The target was a VOC family protein from Pseudomonas, possibly just one domain of it: MMFTHLTVGTNDLVKAHAFYNLVLPTLGYVCLASMENSAVWGGADSRFVVLKPTDGNVATVGNGVTIGFTAPTRAAVDEFHKVALQAGGVDAGAPGPRNYGPHVYSAYVRDLDGHKIVATCLNLE

The starting design was a 63-residue minibinder: SYSEEEKLDIMVSQLESMVKFGIEKEIILLFAKIIMKRLKKLKPSEAKEKRERVKKVVKEVLQ

This is the structural model for those sequences.
């Protein structure tokens, strides 16, 4: 486990919360906490946090940042992408093999705040 | 660590909350569909109560 958690900011926590509640269960993650200013998803170890920025300023997208989620199967990557688009996300790379590894299968979307996220399966199937 | 039954209970609770927070009908119905599909993976006895809760939300949203 490399990261204990990753955090992104949102300008509409209600909508971001709904988006990730649709999308992250495709990969086996569920919402573990919902609070006034934040929400947390996870599985066995790492956590993904969405929050209103603590300084009260507008949340922004980190240029060049991509947040990667482990997918258990290639089918989960396909479903992640489909559901994310249905939930209002923007396509950023259709499901398919990627050249940076022999078994890498990924799909990319931008969330409702514009954050680039990816689901990646590293398994042969 | 959460079992599949526990994860689905969390998801149903989140679906119920969406109605209270004024989330768009189309999003609520999409989440309900996702939950109903996943409930097929549980034993019938574990899924029954959750399925009824989802159906109640769908009825409420469609009124």
């Amino acid at each position: 486990m490399m990261f204990t958690h990753l955090t992104v900011g949102t300008n509409d926590l209600v909508k971001a919360h709904a988006f990730y509640n649709l999308v992250l269960p495709t990969l086996g993650y569920v919402c573990l906490a919902s609070m006034e200013n934040s929400a947390v998803w996870g599985g066995a170890d790492s956590r993904f946090v969405v929050l209103k920025p603590t300084d009260g300023n507008v949340a922004t997208v980190g240029n060049g940042v991509t947040i990667g989620f482990t997918a258990p199967t290639r089918a989960a990557v396909d479903e992640f992408h489909k559901v994310a688009l249905q939930a209002g996300g923007v396509d950023a790379g259709a499901p398919g093999p990627r050249n940076y590894g022999p078994h890498v299968y990924s799909a990319y979307v931008r969330d409702l705040d514009g954050h680039k996220i990816v689901a990646t399966c590293l398994n042969l199937e | 660590s959460y079992s599949e039954e526990e994860k689905l209970d969390i998801m149903v609770s989140q679906l119920e909350s969406m109605v209270k927070f004024g989330i768009e009908k189309e999003i609520i119905l999409l989440f309900a569909k996702i939950i109903m599909k996943r409930l097929k993976k549980l034993k019938p006895s574990e899924a029954k109560e959750k399925r009824e809760r989802v159906k109640k939300v769908v009825k409420e949203v469609l009124q």

The site on the target included a helical stretch (Val14, Lys15, His17, Ala18, Asn21, Leu22, Pro25 and Thr26), loop residue Gly28, and a strand carrying Val30, Cys31 and Leu32. Another target helix added Val83, Gln86 and Ala87. The binder faced this surface with two helices. All structures and binding outcomes here were computed, and none was measured in an experiment.

Each design was made from, and compared with, the working design, meaning the best one up to that point.

## Design 1: Ile10Trp/Ile27Trp

Binder Ile10, in helix 1, rested on target Val30, and binder Ile27, in helix 2, on target Leu22. With tryptophan at both, the design ranked far lower. The model could not place the binder reliably. One or both rings may have been too bulky for the available space.

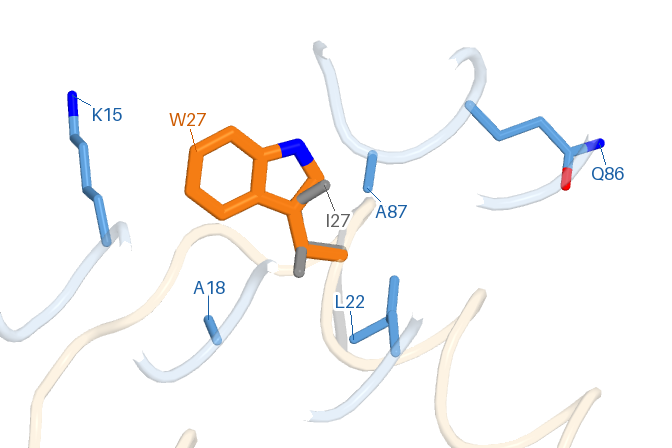
Ile27Trp laid onto the earlier design's pose, with the old side chain gray, the new one orange, and target Lys15, Ala18, Leu22, Gln86 and Ala87 blue. Each close-up shows one of several predicted models, with close polar atoms joined by dashes; the description keeps to bonds found in a majority of the models.

## Design 2: Gln14Glu

Binder Gln14, in helix 1, hydrogen-bonded to target His17 and Asn21 and lay against Asn21 and Cys31. Glutamate was computed to be favorable, and this became the working design. The contacts stayed the same, so the gain may have come from a charged carboxylate accepting hydrogen bonds more strongly than a similarly shaped amide.

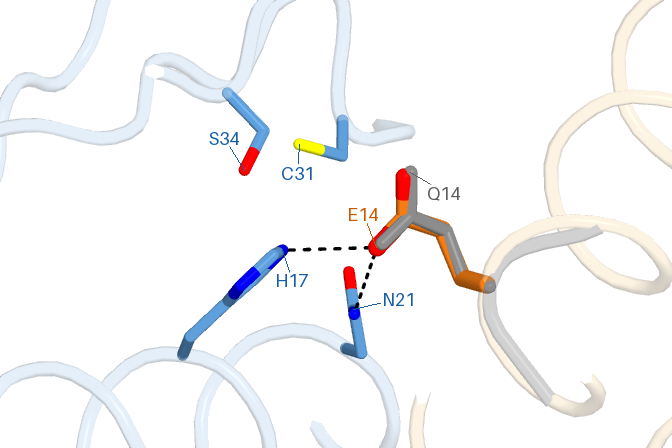
Gln14Glu with target His17, Asn21, Cys31 and Ser34.

## Design 3: Ile27Val/Leu30Ser

In binder helix 2, Ile27 touched target Leu22 and Ala87, while Leu30 touched target Leu22 and Gln86. Shortening both made the binder much less likely to bind, by the model. No dependable pose emerged. The pair probably removed too much nonpolar cover from target Leu22, though neither mutation could be blamed individually.

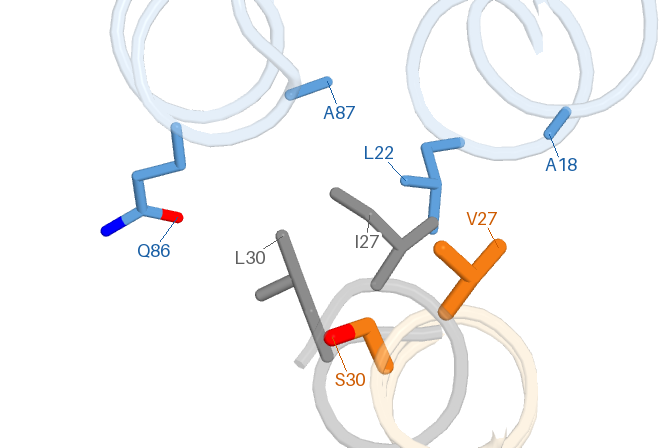
Ile27Val/Leu30Ser with target Ala18, Leu22, Gln86 and Ala87.

## Design 4: Ile27Asn

Here only binder Ile27, which bridged target Leu22 and Ala87, was changed. Asparagine was computed to be strongly unfavorable. It still reached Leu22 but not Ala87, and binder Met18 and Ile23 lost their contacts with target Ala18 and Val14, respectively. A polar amide likely suited this greasy spot poorly and unsettled the neighboring packing.

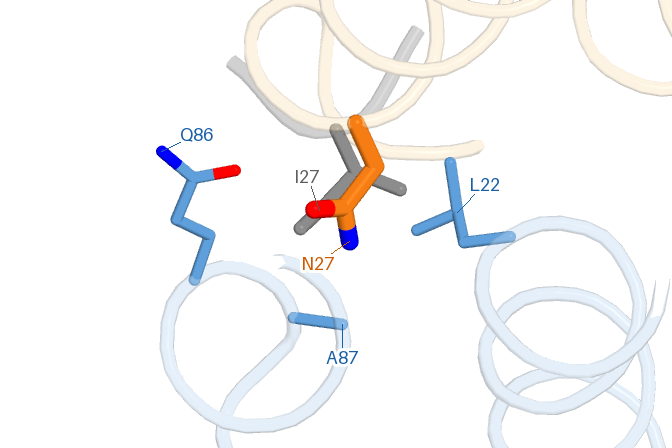
Ile27Asn with target Leu22, Gln86 and Ala87.

## Design 5: Ile10Met

Binder Ile10 sat against Val30 on the target's strand. The methionine version ranked lower. It only grazed target Val30, Cys31 and Leu32, and binder Ile27 lost touch with target Ala87. A compact, branched side chain apparently fitted here more snugly than a long, flexible one.

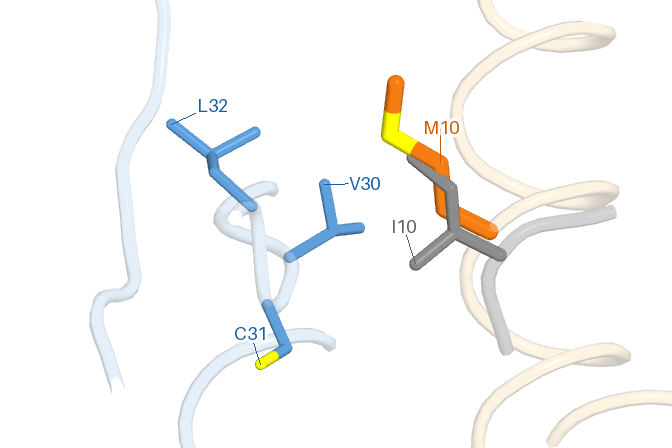
Ile10Met with target Val30, Cys31 and Leu32.

## Design 6: Asp9Glu

Binder Asp9, in helix 1, had no lasting contact with the target. Lengthening it to glutamate was computed to be unfavorable. Glutamate made no lasting contact either, so the interface offered no explanation.

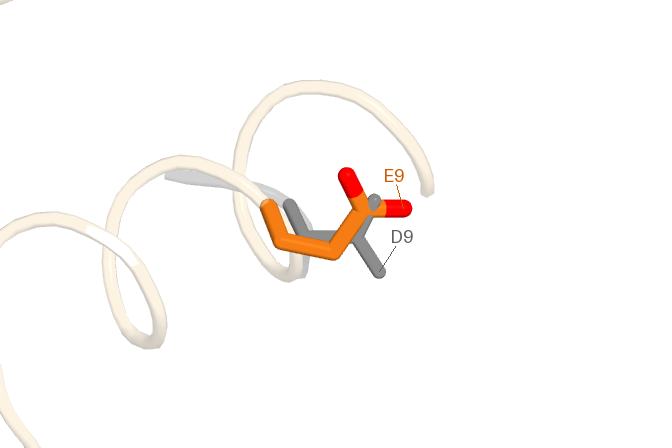
Asp9Glu, with no target residue close enough to be drawn.

## Design 7: Ser17Ile/Phe21Gln

In binder helix 1, Ser17 made no persistent target contact and Phe21 just brushed target Val14. The double mutant was more likely to bind, by the model, and took over as the working design. Gln21 now leaned on target Val14, while Ile17 stayed out of contact. Glutamine's flexibility may have let it settle where the ring had not, but isoleucine could also have helped by steadying the helix.

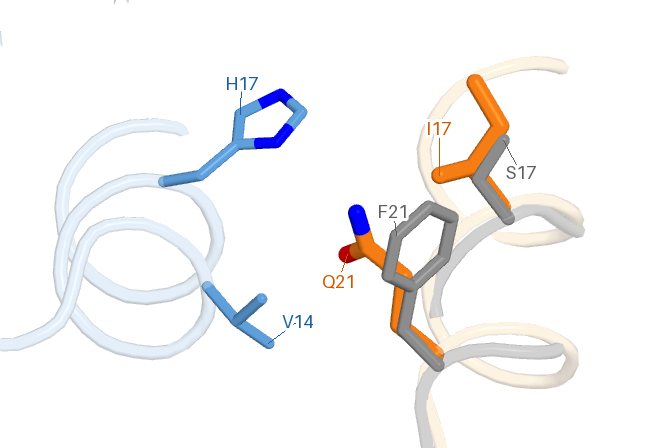
Ser17Ile/Phe21Gln with target Val14 and His17.

## Design 8: Glu14Arg/Arg38Gln

Binder Glu14 hydrogen-bonded to target His17 and Asn21, and binder Arg38, in helix 2, to the backbone of target Pro25. This design ranked far below the working design.

Gln38 kept the backbone bond. Arg14 still lay against target Asn21 and Cys31, but traded the His17 and Asn21 bonds for one to the Cys31 backbone. Elsewhere, binder Ile34 gained target Leu22 and binder Ile23 lost target Val14. Replacing an acceptor with a positively charged donor at 14 was a plausible cause, though it was not tested alone.

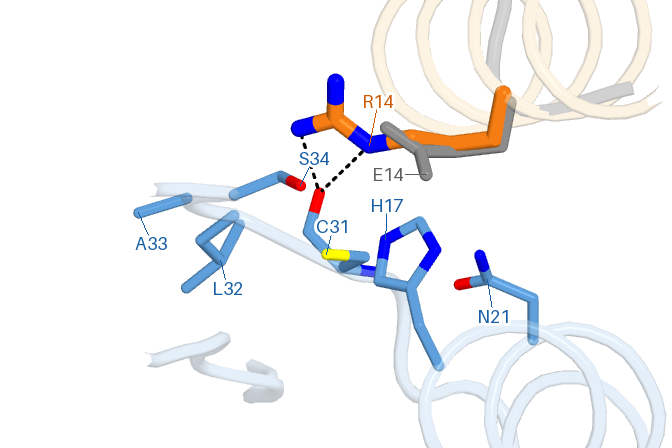
Glu14Arg with target His17, Asn21, Cys31, Leu32, Ala33 and Ser34.

## Design 9: Ser1Ala/Lys7Gly

Binder Ser1, at the chain's tip, skimmed target Ala44. Binder Lys7, in helix 1, hydrogen-bonded to the backbone of target Gly28 and lay across Val30. Together the mutations were computed to be very unfavorable.

Ala1 behaved like the serine, whereas Gly7 lost the hydrogen bond and hardly reached Val30. Binder Met18 picked up target Asn21. Losing lysine's polar tip and nonpolar stem seemed the likelier cause, and glycine may also have loosened the helix.

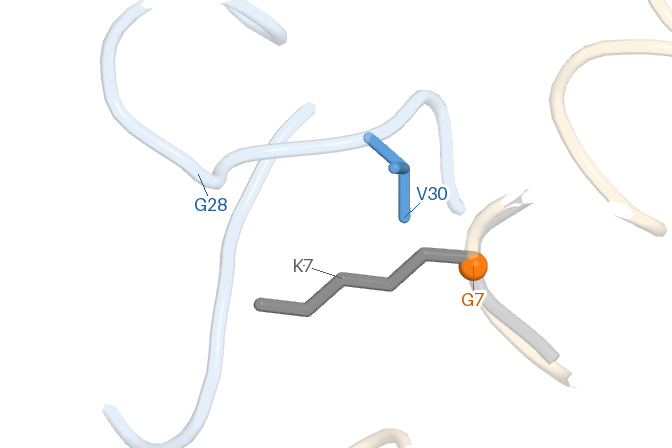
Lys7Gly with target Gly28 and Val30.

## Design 10: Phe31Gly/Lys41Gly

In binder helix 2, Phe31 pressed against target Asn21 and Leu22, while Lys41 had no regular target contact. The double glycine design ranked higher and was carried forward as the working design.

Gly31 made only glancing contact with Leu22, and Gly41 had no regular contact, so their own interactions did not explain the gain. Removing the ring may have made room for binder Met18, which now lay against target Ala18, Asn21 and Leu22, but the two mutations were never separated.

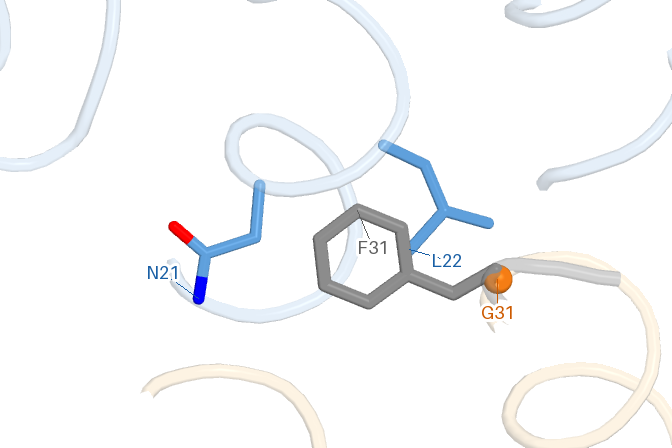
Phe31Gly with target Asn21 and Leu22.

## Design 11: Met18Leu/Gly31Ala

Binder Met18, in helix 1, spanned target Ala18, Asn21 and Leu22, and binder Gly31 was at the fringe of Leu22. By the model, this variant was less likely to bind.

Ala31 met Leu22, but Leu18 kept only Ala18. Binder Met11 gained target Val30 and binder Gln21 hydrogen-bonded to target His17, while binder Ile27 lost target Ala87. Branched leucine may have followed the surface less well than methionine, or the added methyl at 31 may have crowded it.

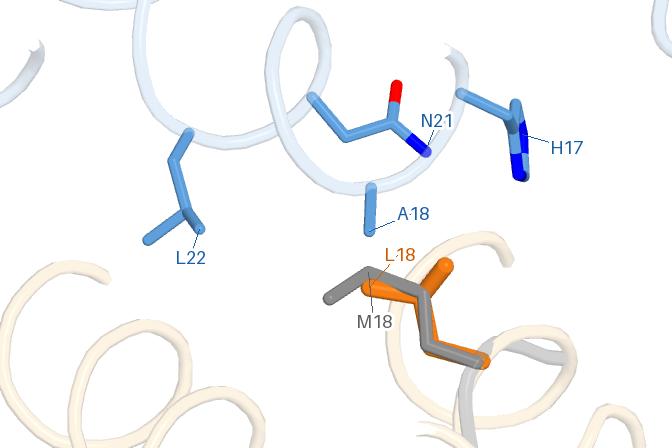
Met18Leu with target His17, Ala18, Asn21 and Leu22.

## Design 12: Glu14Phe

Binder Glu14 was hydrogen-bonded to target His17 and Asn21 and also touched Cys31. Phenylalanine in its place ranked lower. The ring contacted target His17, Asn21, Cys31 and Ser34, and binder Leu30 gained target Ala87. The extra packing apparently did not make up for the lost hydrogen bonds.

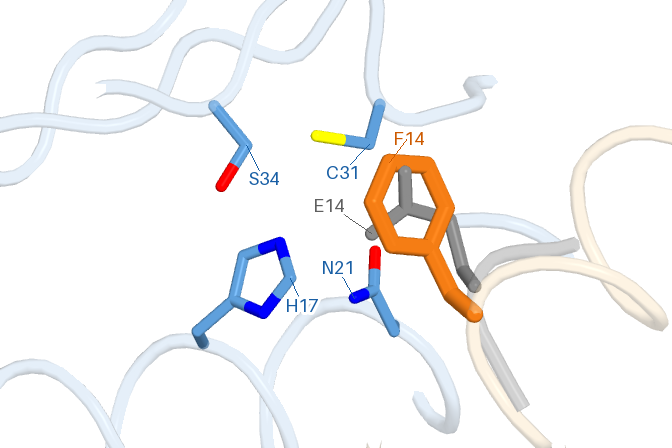
Glu14Phe with target His17, Asn21, Cys31 and Ser34.

## Design 13: Gln21Arg

Binder Gln21 rested against target Val14. Arginine was computed to be about neutral, and the working design kept glutamine. Arg21 preserved the Val14 contact and added hydrogen bonds to target His17 and Ser34. At the interface's edge, such bonds may have been worth little more than the bonds to water they replaced.

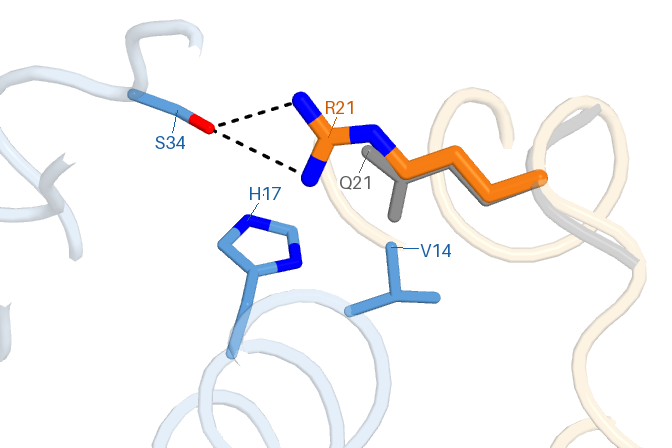
Gln21Arg with target Val14, His17 and Ser34.

## Design 14: Met18Trp/Ile34Phe

Binder Met18 covered target Ala18, Asn21 and Leu22, and binder Ile34, in helix 2, met target Val83. With aromatics at both positions, the model judged binding far less likely.

The rings kept those partners, but binder Gln21, Ile27 and Leu30 lost target Val14, Ala87 and Leu22, respectively. The added bulk, from either ring or both, probably propped the surfaces apart.

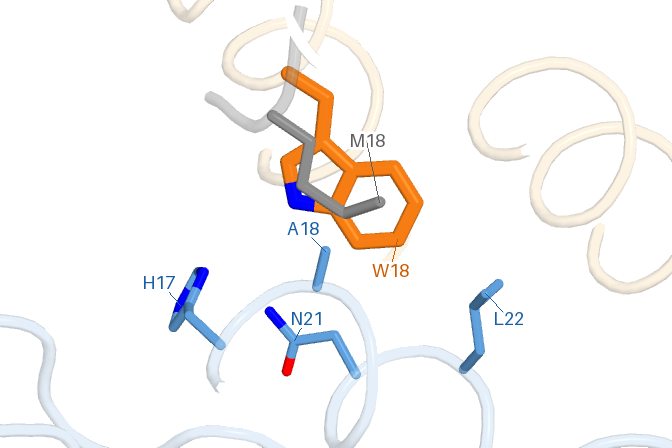
Met18Trp with target His17, Ala18, Asn21 and Leu22.

## Design 15: Met18Gln/Arg38Lys

Binder Met18 lay over target Ala18, Asn21 and Leu22, while binder Arg38 hydrogen-bonded to the target's Pro25 backbone. The pair of mutations was computed to be unfavorable.

Lys38 kept that bond and also lay against Pro25, and binder Met11 gained target Val30. Gln18 held on to Ala18 and hydrogen-bonded to Asn21, but no longer touched Leu22. Losing nonpolar cover there was a reasonable suspect, although lysine may have contributed.

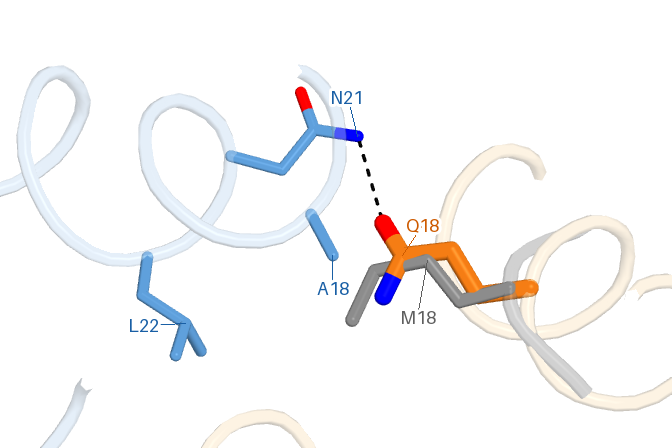
Met18Gln with target Ala18, Asn21 and Leu22.

## Design 16: Lys7Trp/Arg38Trp

Binder Lys7 and Arg38 hydrogen-bonded to the target backbone at Gly28 and Pro25, respectively, with Lys7 also touching Val30. The double tryptophan design ranked much lower. Its placement on the target was too uncertain to read contacts from. Rigid rings were probably poor substitutes for slender side chains that could reach backbone oxygens.

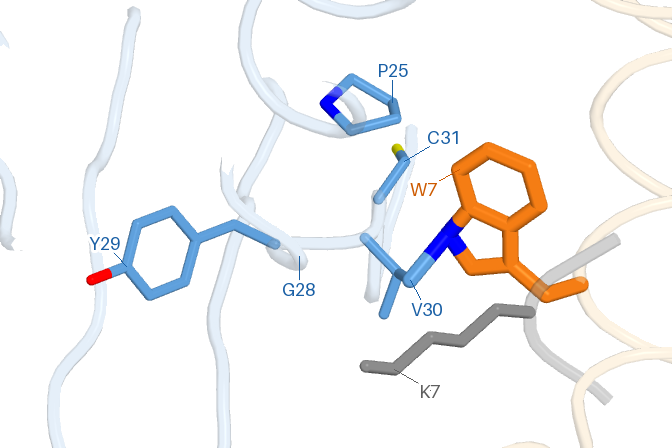
Lys7Trp with target Pro25, Gly28, Tyr29, Val30 and Cys31.

## The best design and what the target favored

Design 10 was the best overall, carrying Gln14Glu/Ser17Ile/Phe21Gln/Phe31Gly/Lys41Gly. It ranked far above the start, and its predicted interface was confident.

Its sequence was: SYSEEEKLDIMVSELEIMVKQGIEKEIILLGAKIIMKRLKGLKPSEAKEKRERVKKVVKEVLQ

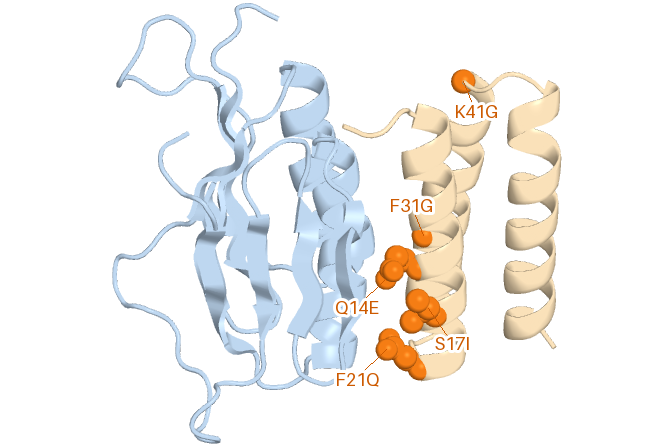
The final complex, with the target pale blue, the binder pale orange, and side chains that differ from the start as orange spheres.

The predictions favored medium-sized nonpolar side chains around target Leu22: binder Met18, Ile27 and Leu30, with Ile34 nearby on target Val83. Ile27 had the most direct support. On the target's strand, they preferred a compact isoleucine at binder position 10 against Val30. Binder Tyr2, Met11 and Ile23 also touched the target, at Leu32, Pro25 and Val14/Ala18 respectively, but were never varied.

Among polar contacts, the model favored glutamate at binder position 14, facing target His17 and Asn21. Binder Lys7 and Arg38 supplied long donors to the target backbone at Gly28 and Pro25, though each was changed only alongside another mutation. Binder position 21 took glutamine or arginine about equally well, and glycine at 31 was favored as part of a pair.

The predictions argued against putting bulky aromatics into the packed interface, making the side chains around target Leu22 shorter or polar, and giving up the hydrogen bonds at binder positions 7 and 14. Extra contacts alone did not reliably raise predicted binding.